# Substitutions in a minibinder against a TfoX N-terminal domain-containing protein

The target was a TfoX N-terminal domain-containing protein from unclassified Chloroflexota.

Target sequence: MPYNLNLAQRIREILGVRSGLIEKKMFGGVGFLINGNMSCGVLGNDLIVRVGPDRNVSALSQAFAMPFLAPGGKPMAGWVLVALEGLQNDQDLQRWVEQGNEYAQSLPEKK

Starting binder sequence: SLLRYAGIVIMQRENPGEFKKLAKESKKVRDELKSLVEALEKGDKRYEVDDKDFDDLKDLLNEVKDIQ

Modelled complex:
């Protein structure tokens, strides 16, 4: 089992039933997509969140948040990894997940 | 390597034109792409992706594999 199943379940409970939401296995983890656009996911014990470029600096200022890296090793602007230590409080997890949802919902639907 | 490969899959899915440009310009990126495709072909469950994402990665690798 390559990813934290409890973290994934906590995310499912926050997301509930919502239009356009799908869950998709990806790279040994799970991704949550809104209208075909990735919002967040679980990689090992870490949360990956697409906060978007406008929130990039503020998101990276938070404890336990770190850049997610593009191929070749450069940060992907608007993508953040959050270590499990920063997610123990359900309100903190909810705030991260809702940022991903807000950004994914702002994008054109992918088919 | 899991995080590195996740970056490849996400960038291919979310920014495929930019990823293609990066793969053409960078041997390091081409090598990372090759390593991921080889791991997926071996059936490593840690790196499992859906069939469409895998097909797209294979197609890109075939397009760029001969660039120096």
């Amino acid at each position: 089992m390559p990813y934290n199943l409890n973290l994934a379940q906590r995310i499912r409970e926050i997301l509930g039933v919502r239009s356009g939401l799908i869950e998709k296995k990806m790279f040994g983890g799970v991704g949550f997509l809104i209208n075909g656009n990735m919002s967040c996911g679980v990689l090992g014990n870490d949360l990956i969140v697409r906060v978007g470029p406008d929130r990039n600096v503020s998101a990276l200022s938070q404890a336990f948040a770190m850049p997610f890296l593009a191929p070749g090793g450069k940060p992907m602007a608007g993508w953040v990894l959050v270590a499990l230590e920063g997610l123990q409080n359900d309100q903190d997890l909810q705030r991260w997940v809702e940022q991903g949802n807000e950004y994914a919902q702002s994008l054109p639907e992918k088919k | 390597s899991l995080l590195r490969y996740a970056g490849i899959v996400i960038m291919q899915r979310e920014n495929p034109g930019e990823f293609k440009k990066l793969a053409k310009e960078s041997k390091k990126v081409r090598d990372e792409l090759k390593s991921l495709v080889e791991a997926l072909e071996k059936g490593d469950k840690r790196y499992e992706v859906d069939d469409k994402d895998f097909d797209d990665l294979k197609d890109l690798l075939n397009e760029v594999k001969d660039i120096q």

All structures and effects on binding were computed, and none has been tested by experiment.

## Design 1: K28A+E48L

Following K28A+E48L, predicted binding was essentially unaltered, and the starting design remained the running best. In binder helix 3, K28 had lain against target G72 and hydrogen-bonded to its backbone. Alanine did neither, and the bond from binder E32 to G72 also disappeared. At loop position 48, leucine lost the packing against target K25 but kept the backbone hydrogen bond with target F27, which needs no particular side chain. The lost contacts appeared dispensable, although the two effects could have offset each other.

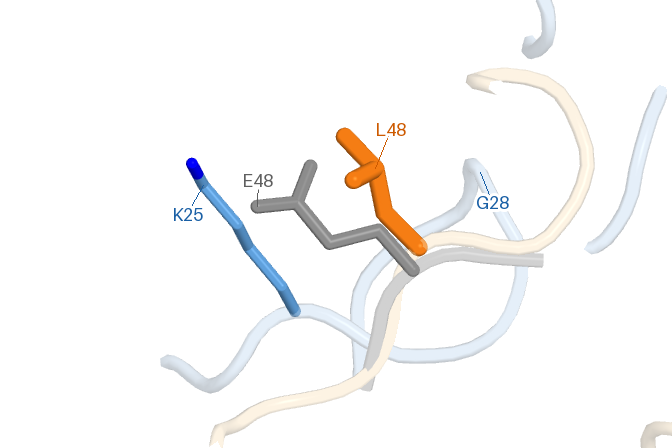
E48L near target K25 and G28, with the old side chain in gray, the new one in orange and target residues in blue. Throughout, dashed lines are the polar contacts of just the one model drawn; the text follows the consensus of the predictions, so the two can differ.

## Design 2: N15Y

In the N15Y variant, the binder's modelled hold on the target was stronger, and this became the running best. N15, in the loop after helix 1, had made no lasting contact. Tyrosine hydrogen-bonded to target R50 and W79 and packed against target M76 and W79. Its longer reach and its hydroxyl-tipped ring probably suited a patch that offered both nonpolar surface and polar partners.

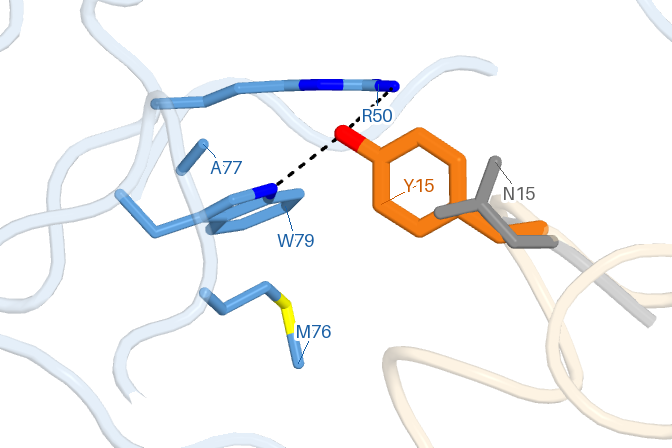
N15Y beside target R50, M76, A77 and W79.

## Design 3: K28Q+E48I

K28Q+E48I was predicted to spare affinity without improving it, and was not kept. Glutamine, also long and able to donate hydrogen bonds, reproduced the lysine's contacts with target G72. Isoleucine preserved the backbone bond with target F27. Neither interaction seemed to require a charged side chain.

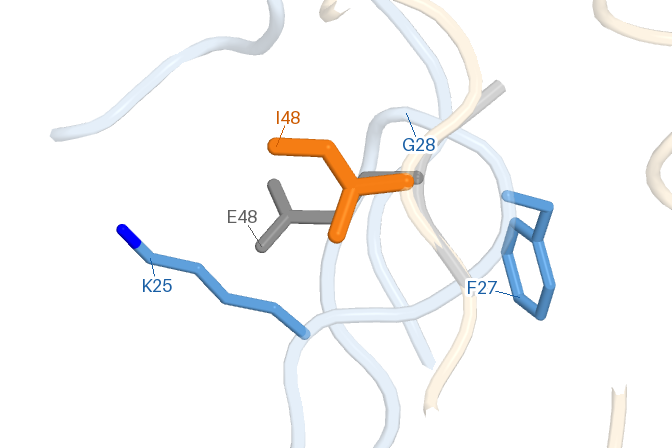
E48I near target K25, F27 and G28.

## Design 4: Y15N+L61Y

Following Y15N+L61Y, computed binding was reduced, so the running best stood. Restoring asparagine to the binder loop removed the hydrogen bonds to target R50 and W79 and the packing on M76 and W79. Position 61, in helix 4, had no stable target contact with either side chain. The reversion was the likelier cause, though this pair alone could not establish that.

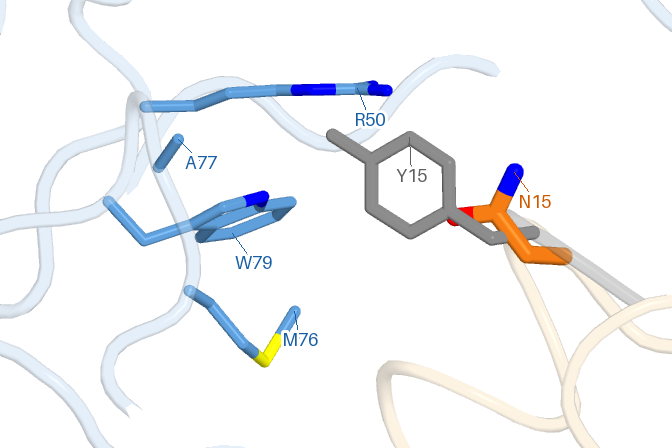
Y15N beside target R50, M76, A77 and W79.

## Design 5: M11F+K45E

The M11F+K45E variant had a stronger predicted hold on the target and became the running best, carrying Y15 with it. In helix 1, M11 had touched only target P71, whereas phenylalanine packed against A70, P71 and M76. A broad, rigid ring plausibly covered this nonpolar loop better than a flexible methionine. Loop position 45 stayed clear of the target before and after its charge reversal.

Elsewhere, binder L40 met target F27, binder A6 and V9 lost that contact, and Y15 stopped packing on target W79. The contacts pointed toward F11, but neither substitution was tried alone, and a longer-range electrostatic effect of E45 remained possible.

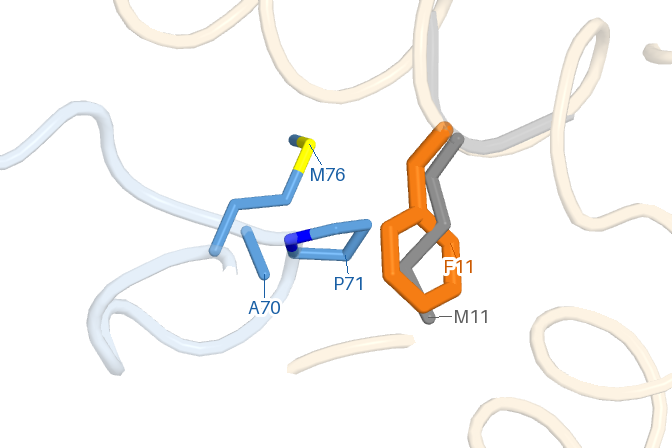
M11F beside target A70, P71 and M76.

## Design 6: L3M+L40F

L3M+L40F left predicted affinity about where it was and was not adopted. Methionine in helix 1 packed on target L43, F68 and L81, as leucine had. Phenylalanine in helix 3 likewise took over the contact with target F27. Binder V9 regained F27, and binder E48 and D50 formed backbone bonds with target F27 and K25, respectively, to no evident benefit. Both sites appeared to accept a different hydrophobic shape.

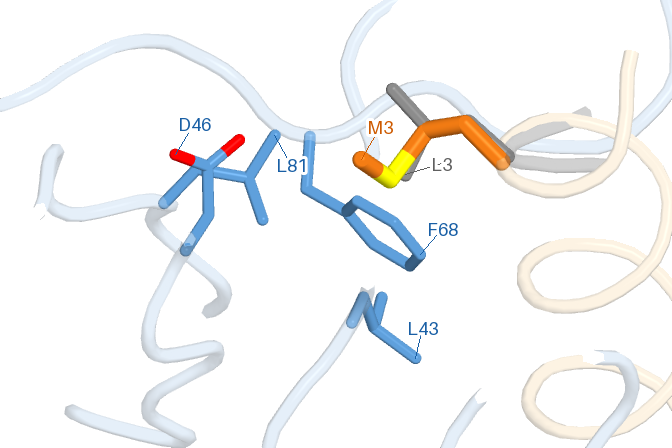
L3M among target L43, D46, F68 and L81.

## Design 7: Y5F

Following Y5F, modelled binding was little changed, and the running best kept its tyrosine. Either ring at this helix 1 position packed against target F27, suggesting that the hydroxyl added little. Binder E14 stopped packing on target R50, and binder E48 on target K25, without apparent cost.

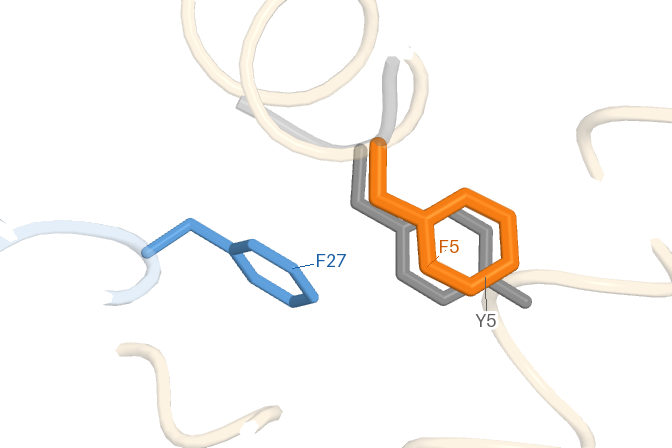
Y5F beside target F27.

## Design 8: L61Y

In the L61Y variant, the predicted hold was essentially unchanged, and the substitution was dropped. Neither side chain engaged the target from helix 4, and only the packing of binder E48 on target K25 was lost. Although tested on a later running best, this result supported blaming the decline in design 4 on the removal of Y15.

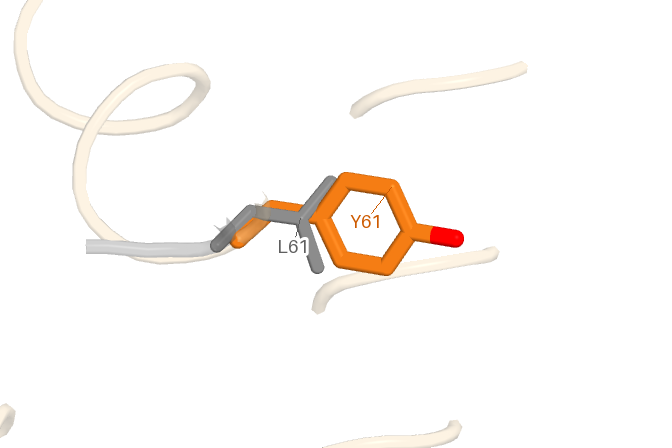
L61Y, with no target residue close enough to be drawn.

## Design 9: D50T

D50T had no clear effect on computed affinity and was not carried forward. The binder's loop aspartate had formed a salt bridge with target K24, and neutral threonine made no persistent contact. Binder V9 and R13 gained packing on target F27 and M26, respectively, while binder E48 lost its packing on target K25. The salt bridge may have been worth little, as is common where water competes for the charges, or the new packing may have compensated.

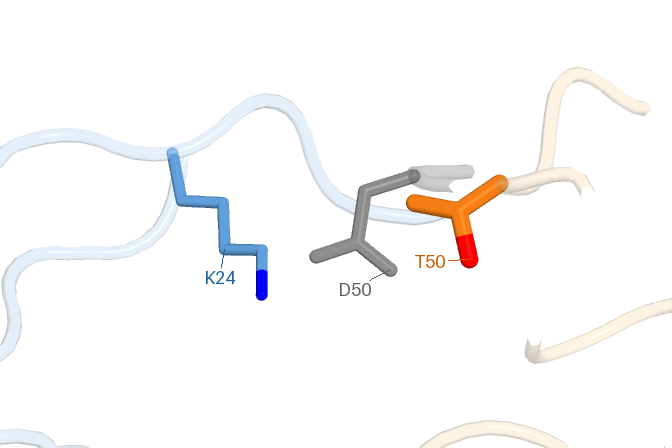
D50T near target K24.

## Design 10: Y47F+E48D

Following Y47F+E48D, predicted binding stayed about level, and the running best stood. In the binder loop, phenylalanine packed on target F27 as tyrosine had, so this hydroxyl also seemed optional. The shorter aspartate exchanged packing on target K25 for a salt bridge with it, while binder E14 lost its packing on target R50. The new ion pair brought no net gain.

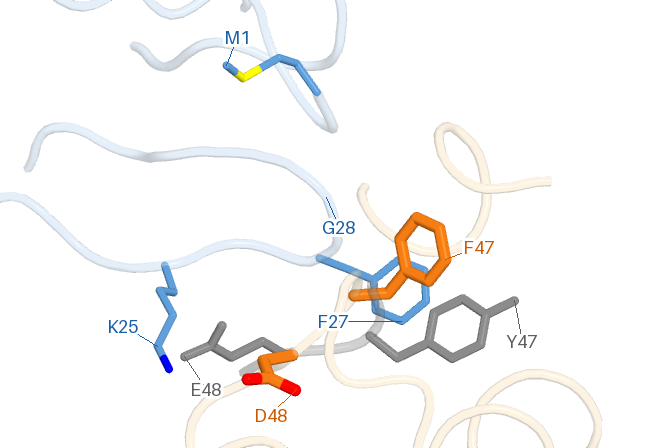
Y47F+E48D near target M1, K25, F27 and G28.

## Design 11: R4N

The R4N variant's modelled hold matched that of the running best, which was retained. In helix 1, R4 had only grazed target L69, G72 and G73, and the shorter asparagine made no lasting contact. Binder E48 recovered its backbone bond with target F27. The arginine probably had little to lose at this edge of the interface.

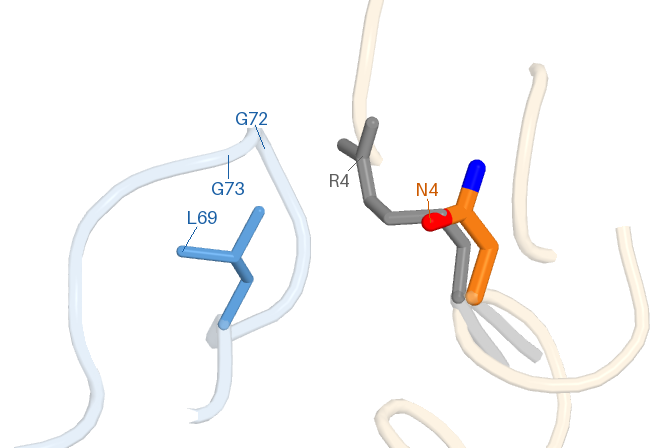
R4N near target L69, G72 and G73.

## Design 12: G7A+E48I

G7A+E48I was predicted to leave affinity much the same and was set aside. In helix 1, G7 had skimmed target F68, L69, P71 and M76, and alanine's methyl group packed on F68. Position 48 lost its packing on target K25 and showed the backbone bond with F27, while binder E14 lost its packing on target R50. There was apparently room for a methyl at position 7, but the pair earned nothing from it.

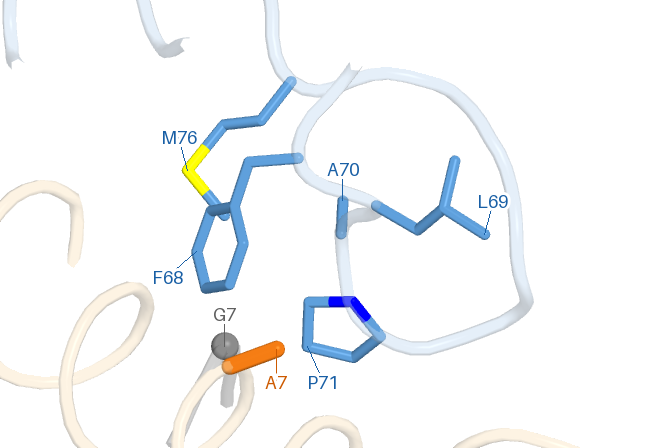
G7A among target F68, L69, A70, P71 and M76.

## Design 13: R46V+E48I

Following R46V+E48I, computed binding was largely unaltered, and neither substitution was kept. In the binder loop, R46 had made only glancing contact with target P2, F27 and G28. With valine there, the backbone hydrogen-bonded to G28, as it had with arginine in the starting design. Isoleucine packed on target K25 as glutamate had. Side-chain identity seemed to matter little at either position.

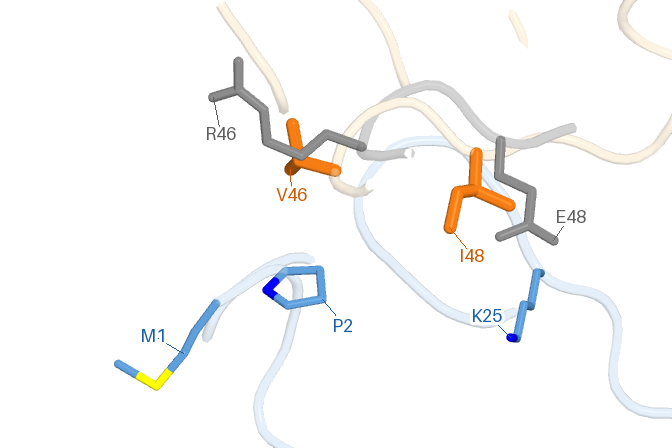
R46V+E48I near target M1, P2 and K25.

## Design 14: V29Y

In the V29Y variant, the predicted hold was weaker, so the running best kept valine. V29, in helix 3, had packed on target P71, and tyrosine reached both P71 and G72. Binder A39 and E48 gained contacts with target F27, while binder E14 and E48 lost their packing on target R50 and K25, respectively. Those same losses had been harmless in design 7, so the contacts did not explain the decline. One possibility is that the bulky ring disturbed the fit around P71, which was already surrounded by binder side chains.

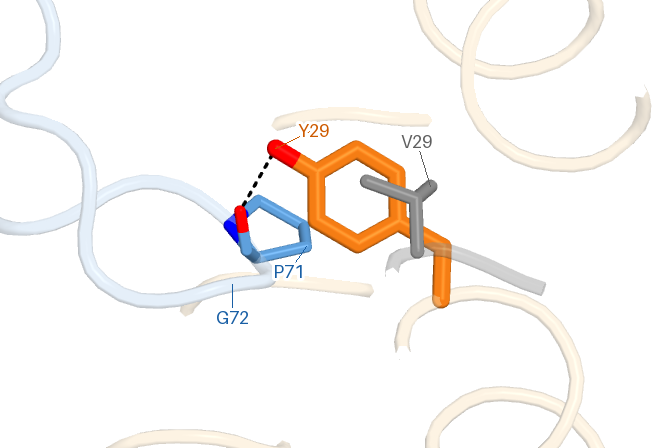
V29Y beside target P71 and G72.

## Design 15: R13L+E25K

R13L+E25K boosted predicted affinity and became the running best. In helix 1, R13 had placed its positive charge close to target K24. Leucine removed that pairing while keeping the packing on K24 and the backbone hydrogen bond to target K110. Binder D53 gained a salt bridge with K24, and binder E48 stopped packing on target K25. Binder position 25, in helix 2, made no stable target contact as either glutamate or lysine. Relief of charge repulsion was a plausible explanation, but the two substitutions were never separated.

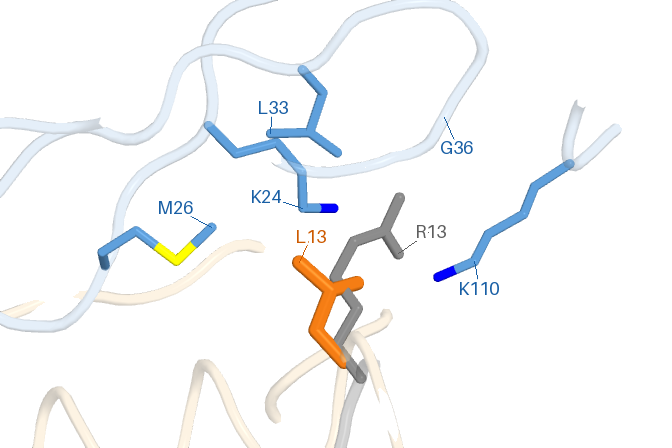
R13L among target K24, M26, L33, G36 and K110.

## Design 16: A6L+V49L

Following A6L+V49L, modelled binding was about the same, and the running best stood. In helix 1, leucine kept alanine's contact with target L43 and added M26. In the loop, V49 had packed on target F27, but leucine only brushed K25, M26 and F27. Binder L13 also lost its packing on target K24. Gains and losses from the added bulk may have cancelled.

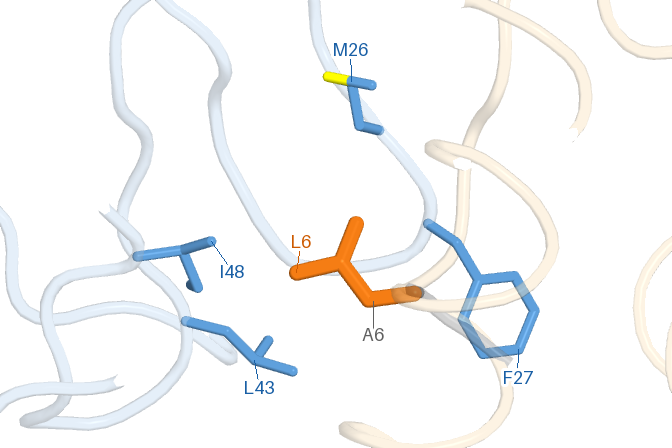
A6L among target M26, F27, L43 and I48.

## Design 17: E48L

In the E48L variant, the computed hold was essentially unchanged, and glutamate was retained. Leucine gave up a salt bridge with target K25 but preserved the backbone bond with target F27. This single substitution supported what the paired ones had suggested: the charge at binder position 48 contributed little.

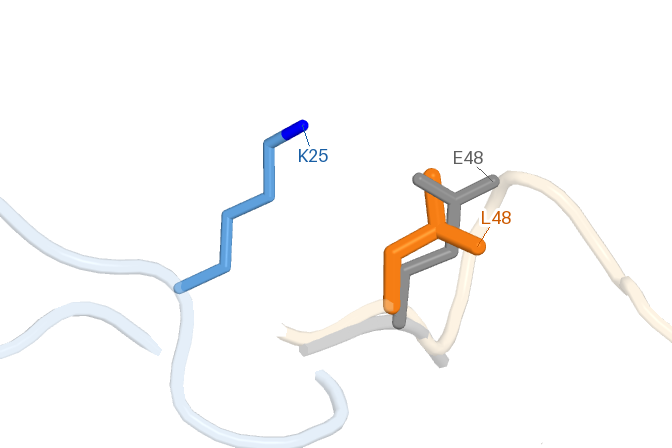
E48L near target K25.

## The resulting binder

The best design overall was design 15, which carried M11F+R13L+N15Y+E25K+K45E. Its predicted binding was far better than that of the starting design, and its interface was modelled with confidence.

Final sequence: SLLRYAGIVIFQLEYPGEFKKLAKKSKKVRDELKSLVEALEKGDERYEVDDKDFDDLKDLLNEVKDIQ

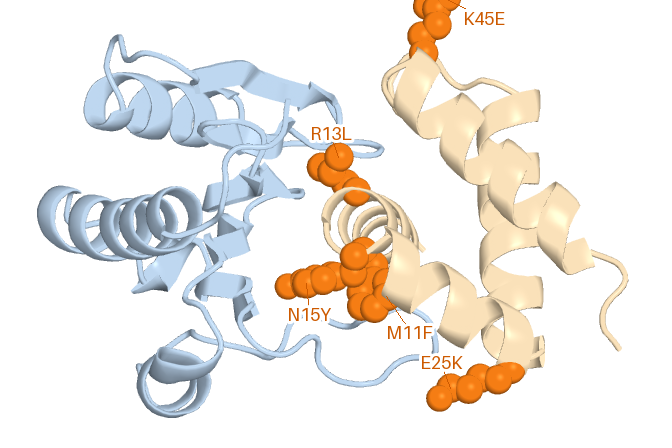
The whole final complex, with the target in pale blue, the binder in pale orange and the side chains that differ from the start as orange spheres.

## What this target wants from a binder

The predictions favored a largely hydrophobic interface built on helix 1. Binder L3 and A6 covered target L43, with L3 also reaching L81, and binder I10 lay on target M38, F68 and W79. Binder I8, F11, F19, L22 and V29 surrounded target P71, while binder L2, Y5, L36, L40, Y47 and V49 gathered around target F27. Conservative changes were tolerated at positions 3, 5, 40 and 47.

The best-supported preference was for tyrosine at binder position 15, where it could pack on target M76 and hydrogen-bond to R50 and W79. Next to it, binder E14 formed salt bridges with target R50 and K110, though it was never varied. The predictions also favored an aromatic ring at position 11 and an uncharged, nonpolar side chain at position 13, each on the evidence of a paired substitution.

The changes to avoid, by these predictions, were bulky tyrosine in place of the compact V29, loss of Y15, and probably a positive charge beside target K24. Positions 4, 28, 46, 48, 50 and 61 accepted the substitutions tried, and an extra contact or salt bridge did not by itself bring stronger predicted binding.